Researcher: The target is the phosphatidylglycerol/phosphatidylinositol transfer protein from Anaeramoeba flamelloides.

Target sequence: MLKLLIVLLLVSTIYCKSWELCSSSEKDILTVKTVSIVPEPIQKGKNVTITFDGTLSEAIKDPANIHLEVYMSGIKIFTKDMDMCTAQNDVPCPISAGEHKLSQSFEVPAFVPTGEFTGKIVATNYDKKEVICIKFDEKIQG

Starting binder: EPPPSKKELEDFVEILDLAFDYIFNGGTAFKKKYEELGGKFDDNKPLEYAAAVFLIAAILVLALRQ

A model of the two together, with the target as the first chain:
């Protein structure tokens, strides 16, 4: 049946996905329902579409942090801590509990290096409670 | 495809940092570096360029800023 074939293809995609939750994630505030990144591998000079659906069990409040680590070939090339609740045009916090959905497309600049990028994103709330922890392994192709 | 040179990696790390700074603080440094690296910067889409340079965290940041 067509539905069974579609389910098998989706399952195969899920098992080969470019991201996974960290081992610390069982009590995380954010529950991810879906993430899609199309196309994979990401093609520089072309668009990538990112879709997200997830649920917050509690609000995110100032001060909240995002920690990012990026590696190429096992070497850390970039690390950054940033305030989730500060933006040039608006203060987005508090971010309400409940469902959050996003679909956005970006053009990938041609100057982005090709290769395999791995790393970790950790978001923490005002009280240091983990919002989410994601490990990623993304390929950028030219 | 050849692996990126040391200069290409250093430029990429710099523009990642400038993209983060632009998202939260604005200014002109990100645009200047983007154009230096050969990108065509449309002043009507500055956050899209910053998000595109910062692909790895874009999902989480954009989803939570809705």
């Amino acid at each position: 049946m067509l539905k069974l074939l579609i389910v098998l293809l989706l399952v195969s995609t899920i098992y080969c996905k470019s991201w996974e939750l960290c081992s610390s994630s069982e009590k995380d505030i954010l529950t991810v329902k879906t993430v899609s990144i199309v196309p994979e591998p990401i093609q520089k000079g072309k668009n990538v579409t990112i879709t997200f659906d997830g649920t917050l069990s509690e609000a995110i409040k100032d001060p909240a942090n995002i920690h990012l680590e990026v590696y190429m070939s096992g070497i850390k090339i970039f690390t950054k801590d940033m305030d989730m609740c500060t933006a040039q045009n608006d203060v987005p916090c508090p971010i309400s509990a409940g469902e959050h959905k996003l679909s956005q497309s970006f053009e990938v600049p041609a100057f982005v290096p090709t290769g395999e990028f791995t790393g970790k994103i950790v978001a923490t709330n005002y009280d240091k409670k983990e919002v989410i922890c994601i490990k990623f392994d993304e390929k950028i192709q030219g | 495809e050849p692996p990126p040179s040391k200069k290409e990696l250093e430029d990429f790390v710099e523009i990642l940092d400038l993209a983060f700074d632009y998202i939260f603080n604005g200014g002109t440094a990100f645009k200047k570096k983007y154009e230096e690296l050969g990108g065509k910067f449309d002043d009507n889409k500055p956050l899209e360029y910053a998000a595109a340079v910062f692909l790895i965290a874009a999902i989480l940041v954009l989803a939570l800023r809705q």

Modeller: Every structure and change in binding here is computed, not measured.

Researcher: Does A51K, in the binder's third helix, impair binding?

Modeller: No, predicted binding is left intact. A51 rests against target F106, whereas lysine only grazes it. A backbone hydrogen bond from binder I23 to target Q88 also goes, as does the contact of binder A63 with target L102, at no evident cost. The starting design remains the baseline.

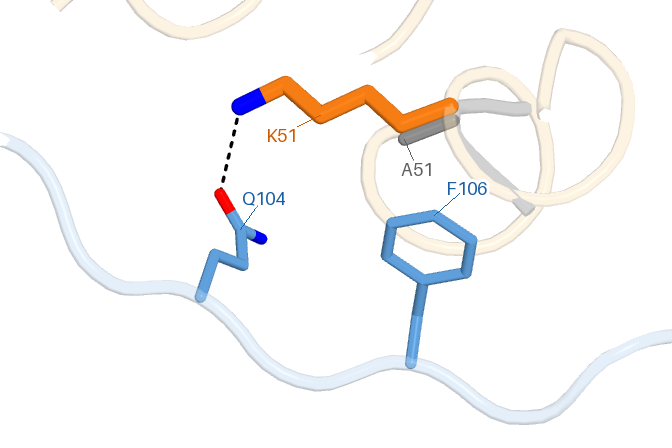
A51K beside target Q104 and F106, with the old side chain gray, the new one orange and target residues blue. Each close-up shows one of several predicted models, with close polar atoms joined by dashes; the description keeps to bonds found in a majority of the models.

Researcher: Does the L62D variant bind more tightly than the baseline?

Modeller: No, it is predicted to bind less tightly. L62, in the fourth helix, lies against target L102, Q104 and F106. With aspartate there is no reliable placement of the binder, so the new contacts are unknown. Putting a charge against that largely oily patch is probably costly. Leucine stays.

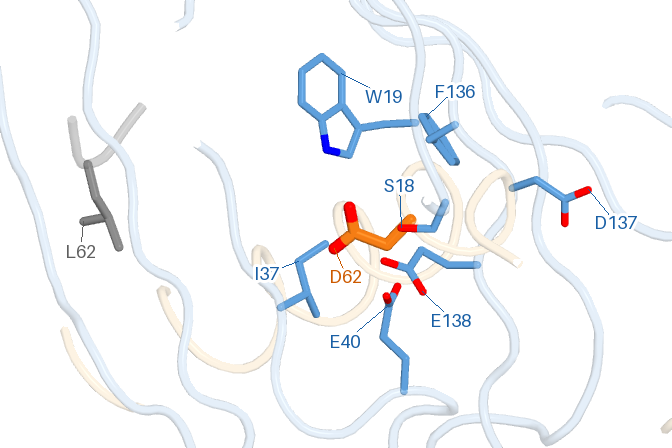
L62D laid onto the earlier design's pose, with target residues including W19, I37, F136 and E138.

Researcher: Does I15Y, in the first helix, do anything to binding?

Modeller: Not really, it comes out neutral in the predictions. Isoleucine and tyrosine both lean on target F111, suggesting room for either a branched chain or a ring. Binder I23 again loses its backbone bond to target Q88. The baseline is unchanged.

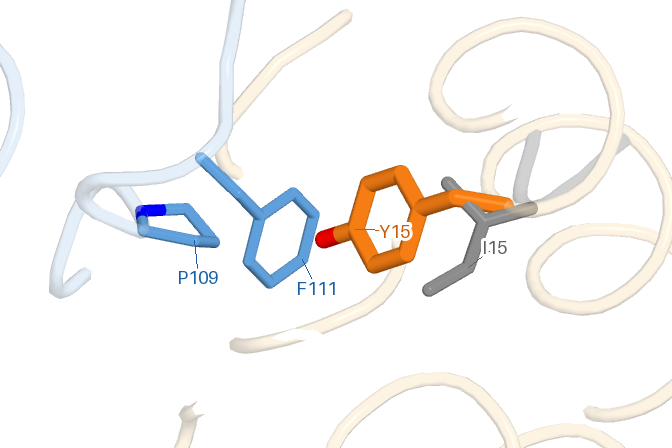
I15Y with target P109 and F111.

Researcher: Would you expect L37I to loosen the binder's hold?

Modeller: Yes, the modelled hold loosens. Binder L37, in the second helix, also meets target F111, and the isoleucine variant has no dependable bound structure. Isoleucine is just as greasy but branches closer to the backbone, which may disturb the helix or its fit. L37 is retained.

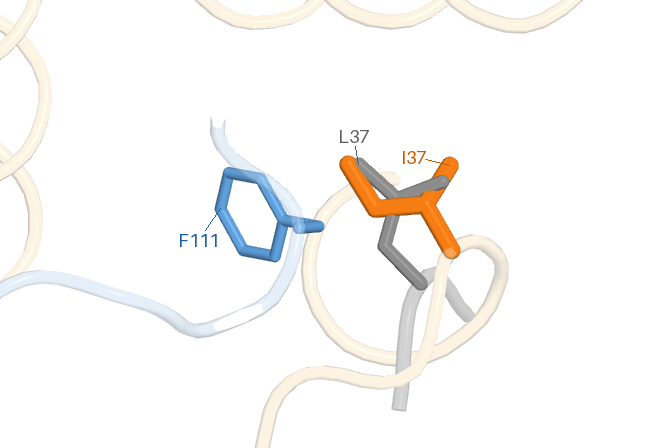
L37I with target F111.

Researcher: Does Y34W, in that same helix, reduce affinity?

Modeller: Yes, it reduces predicted affinity. Y34 sits against target P109 and F111. With tryptophan the binding arrangement becomes uncertain, so I can only infer that the larger ring is hard to accommodate, or that the hydroxyl is missed. Tyrosine stays.

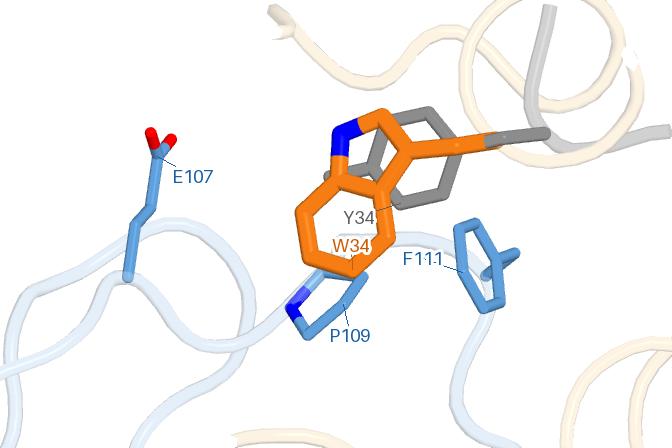
Y34W with target E107, P109 and F111.

Researcher: Does I56P, near the start of the fourth helix, impair binding?

Modeller: No, it greatly improves predicted binding. The isoleucine contacts target I121 and F136; proline keeps F136 and trades I121 for E138. In the first helix, binder D21 gains a salt bridge to target K80, while D17 and F24 pick up target F78 and M84, respectively. Binder I23, L55 and A63 lose their contacts with target Q88, I42 and L102, in that order.

Proline suits a helix's first turn, where the backbone needs no amide hydrogen for helical bonding. Its compact, rigid ring may let the whole binder settle differently. This variant becomes the baseline.

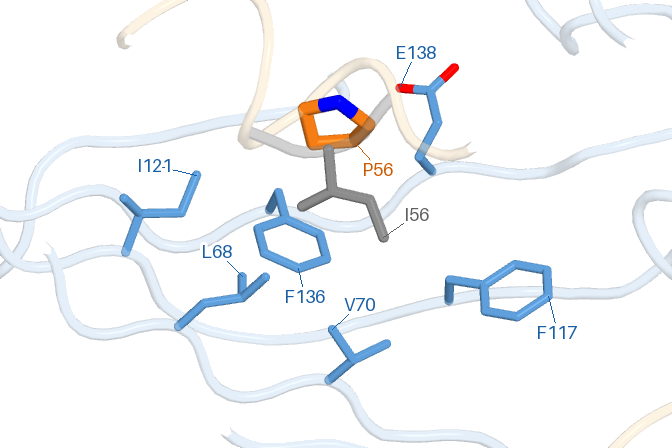
I56P among target residues including F117, I121, F136 and E138.

Researcher: With L55P added next door, does the variant bind more tightly than that baseline?

Modeller: Yes, more tightly, by prediction. L55 touches target V48, I50 and F106; proline keeps the first two and swaps F106 for V108. Binder F54 gains target I140, and P56 gains target I37 and I42, though binder A57 loses target I121. Adjacent prolines plausibly stiffen the start of the helix while still offering nonpolar surface to these oily side chains. The baseline now carries I56P+L55P.

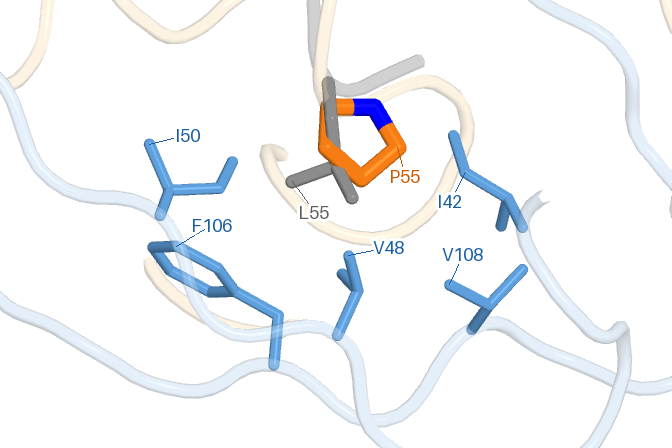
L55P with target I42, V48, I50, F106 and V108.

Researcher: Does D17N, back in the first helix, change binding at all?

Modeller: Not really, the computed effect is neutral. D17 lies against target F78 and forms a salt bridge with K80. Asparagine keeps the F78 contact and hydrogen-bonds to K80, so the charge appears dispensable. Binder L62 slips off target L102 without an evident penalty. The baseline keeps D17.

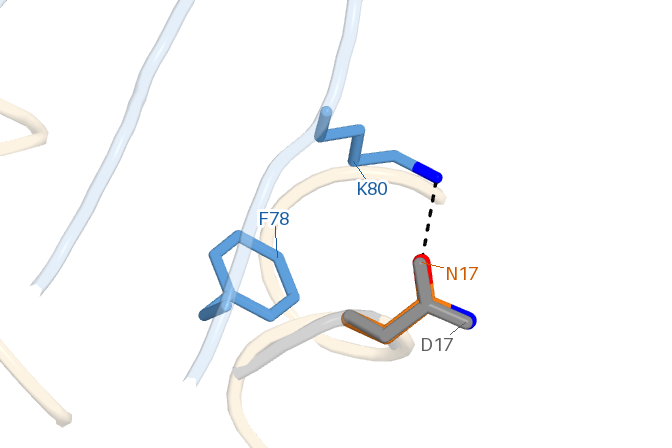
D17N with target F78 and K80.

Researcher: Would you expect F54W to loosen the hold?

Modeller: Yes, it is predicted to loosen. F54, in the loop before the prolines, nestles against target F117, F136 and I140. Tryptophan keeps both phenylalanines but reaches V70 in place of I140, and binder F12 loses target I77. The bulkier ring may push the binder out of its preferred seat. The edit is dropped.

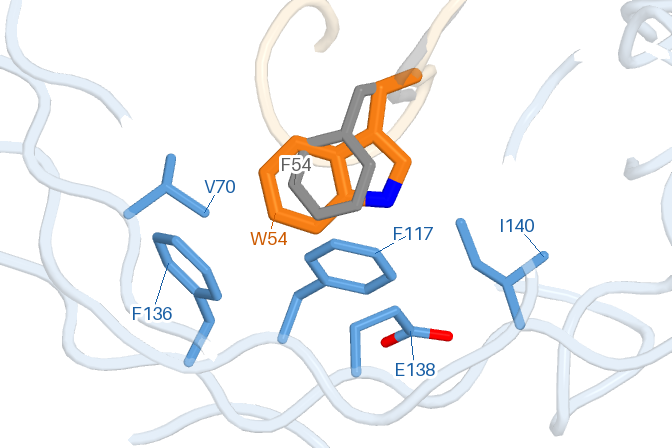
F54W with target V70, F117, F136, E138 and I140.

Researcher: Does F54I reduce affinity?

Modeller: Yes, predicted affinity falls sharply. Isoleucine makes no lasting contact with the target, giving up F117, F136 and I140. Binder P55 also loses target I50, and the bridge from binder D21 to target K80 breaks. Hydrogen bonds around target T86 and Q88 rearrange, with some gained, but do not compensate. Taken with tryptophan, this suggests the site needs phenylalanine's particular reach and flat shape. F54 stays.

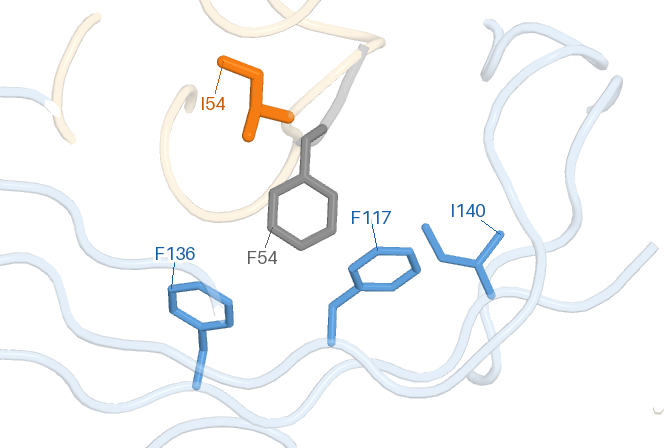
F54I with target F117, F136 and I140.

Researcher: Does E48Q, in the third helix, impair binding?

Modeller: No, modelled binding holds steady. E48 hydrogen-bonds to target Q104 and rests on it and F106, whereas glutamine merely brushes those residues and S105. Binder G26 gains a backbone bond to target Q88, and binder I59 shifts from target F52 to L102 and F106. Either E48 contributes little or these changes offset its loss. The baseline stands.

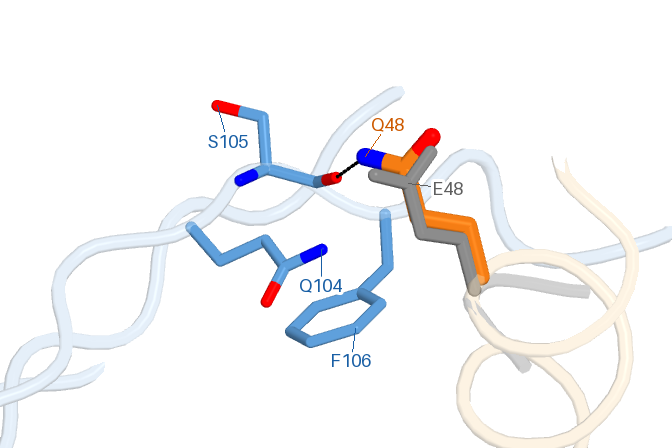
E48Q with target Q104, S105 and F106.

Researcher: Does the A52M variant, one turn along, bind more tightly than the baseline?

Modeller: No, it is predicted to bind far less tightly. Alanine only skims the target stretch from F106 to P109. Methionine presses on F106 and E107, and binder I59 gains target V35, but binder E48 loses its hydrogen bond to target Q104. Since E48Q gives up that bond harmlessly, crowding is a likelier cause: a long side chain may wedge the helix away. Alanine stays.

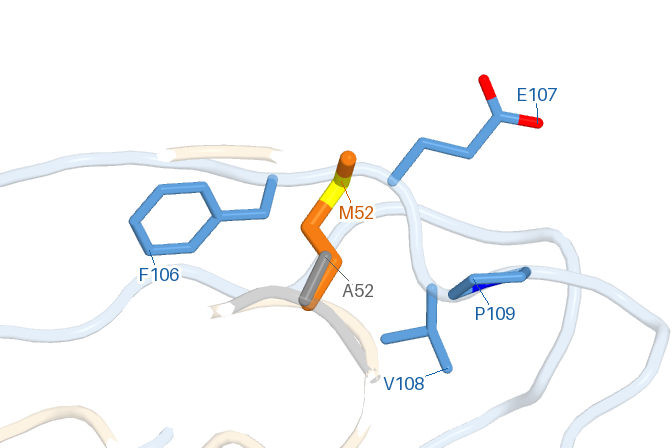
A52M with target F106, E107, V108 and P109.

Researcher: Does Y49K, also in the third helix, do anything to binding?

Modeller: Yes, it strengthens predicted binding. Y49 has no persistent contact with the target, and lysine comes just within reach of target E107. A positive charge near that acidic side chain could help, but no salt bridge appears, and the contacts alone don't explain the gain. The baseline becomes I56P+L55P+Y49K.

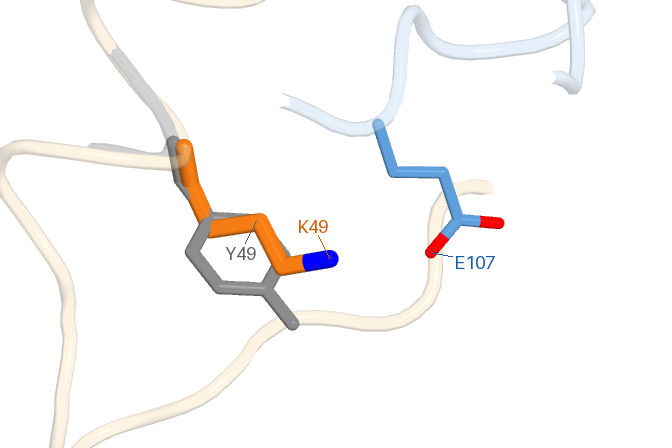
Y49K with target E107.

Researcher: Would you expect F24M, in the first helix, to loosen the hold?

Modeller: No, the expected hold is unchanged. F24 covers target M82, D83 and M84, and its backbone bonds to that of Q88. Methionine covers M82, M84 and T86, with a backbone bond to T86 instead. A flexible nonpolar chain seems to serve as well as a ring on this patch. The baseline keeps F24.

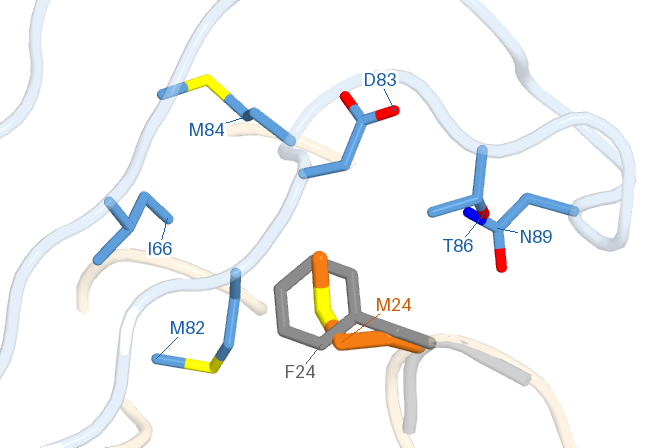
F24M with target residues including M82, D83, M84 and T86.

Researcher: Does L9V, earlier in that helix, reduce affinity?

Modeller: No, it leaves predicted affinity about as it is. Leucine and valine both touch target M72, so the shorter nonpolar side chain apparently suffices. It brings no advantage and is not carried forward.

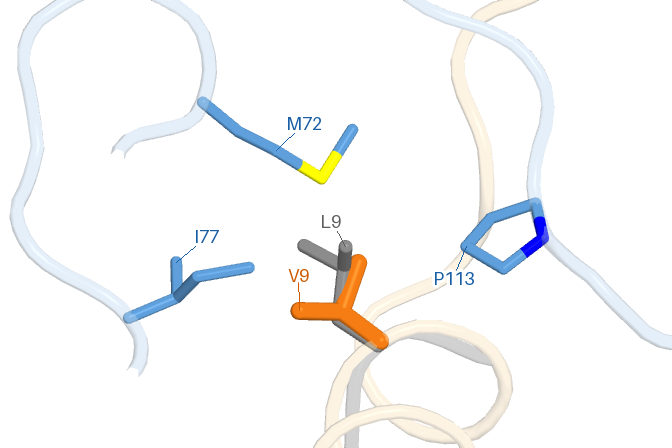
L9V with target M72, I77 and P113.

Researcher: Does N25Q impair binding?

Modeller: No, binding is predicted to be unaffected. N25, at the end of the first helix, has only glancing contact with target T86 and Q88, and glutamine has none that lasts. There seems little to lose here. The baseline stays as it is.

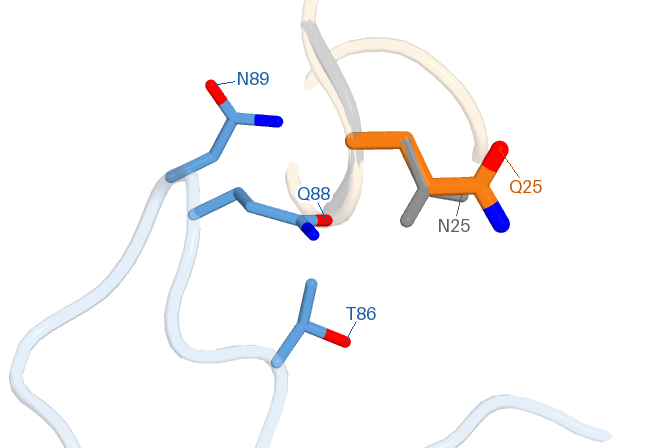
N25Q with target T86, Q88 and N89.

Researcher: Does the D17S variant bind more tightly than the baseline?

Modeller: No, about as tightly in the predictions. Like asparagine, serine keeps the contact with target F78 and replaces the K80 salt bridge with a hydrogen bond. Binder E1 also gains a hydrogen bond to target T114. A small polar group seems enough at position 17, perhaps because binder D21 still pairs with K80. D17 remains.

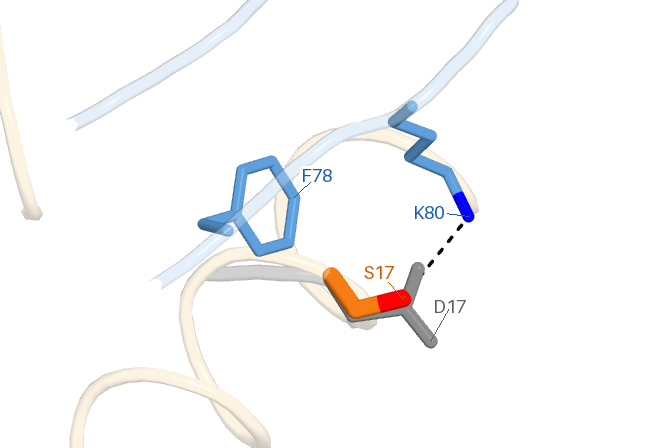
D17S with target F78 and K80.

Researcher: Does V53I, at the end of the third helix, have any effect on binding?

Modeller: Not really, it is computed to be neutral. Valine lightly touches target P109 and V112, while the longer isoleucine rests on F111. Binder F24 also picks up target A87. The added contact brings no clear benefit, possibly because other binder residues already cover F111. Valine stays.

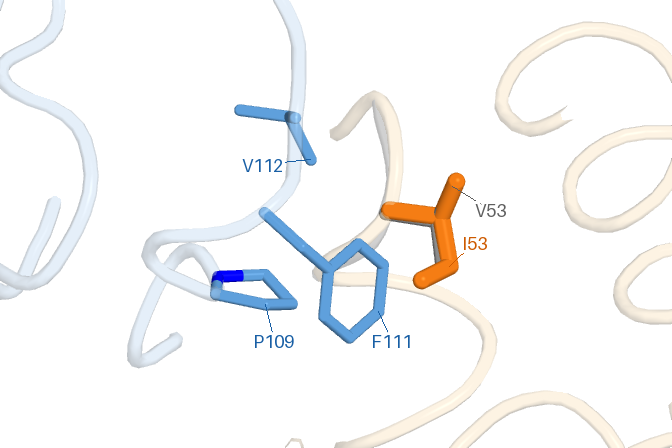
V53I with target P109, F111 and V112.

Researcher: Would you expect E1T to loosen the hold?

Modeller: No, the predicted hold is much the same. E1, at the binder's tip, touches target T114 and hydrogen-bonds to the backbone of G142. Threonine keeps only the T114 contact. Chain ends tend to be mobile, so that bond is probably worth little. The edit is not adopted.

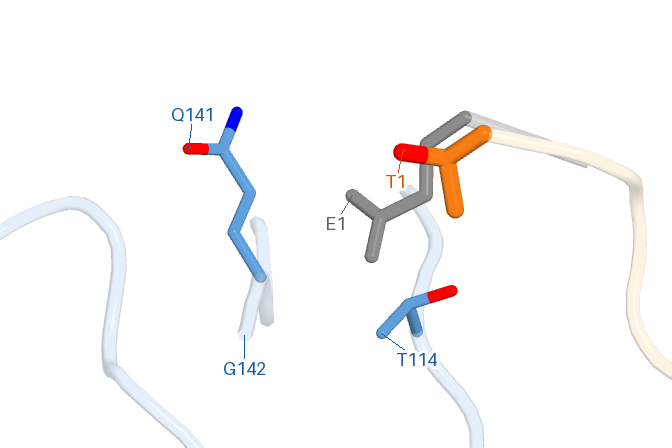
E1T with target T114, Q141 and G142.

Researcher: Which design comes out best overall?

Modeller: The one carrying I56P+L55P+Y49K. It is predicted to bind far better than the starting design, and its modelled interface is well defined.

Final binder: EPPPSKKELEDFVEILDLAFDYIFNGGTAFKKKYEELGGKFDDNKPLEKAAAVFPPAAILVLALRQ

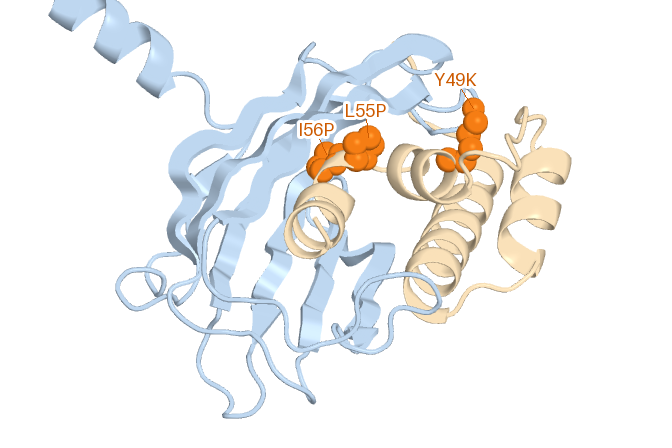
The whole final complex, with the target pale blue, the binder pale orange and side chains that differ from the start as orange spheres.

Researcher: What does this target want from a binder?

Modeller: The predictions favor closely fitted nonpolar side chains. At the center, that means binder F54 against target F117, F136 and I140, followed by prolines at 55 and 56 against target V48, I50, V108, I37 and I42. They also favor binder L62 against target L102 and F106, and binder Y34 and L37 around target F111. Binder F12, F20, I59 and L64 extend the nonpolar interface, though no variant tests them.

Alongside these, the predictions prefer a small residue at binder position 52 and lysine at 49, near target E107. Position 17 accepts acidic or neutral polar partners for target K80, and positions 9, 15, 24 and 53 tolerate the largely nonpolar alternatives tried. They argue against aspartate at 62, extra bulk at 34 or 52, branching near the backbone at 37, and either a larger ring or a shorter branched chain at 54.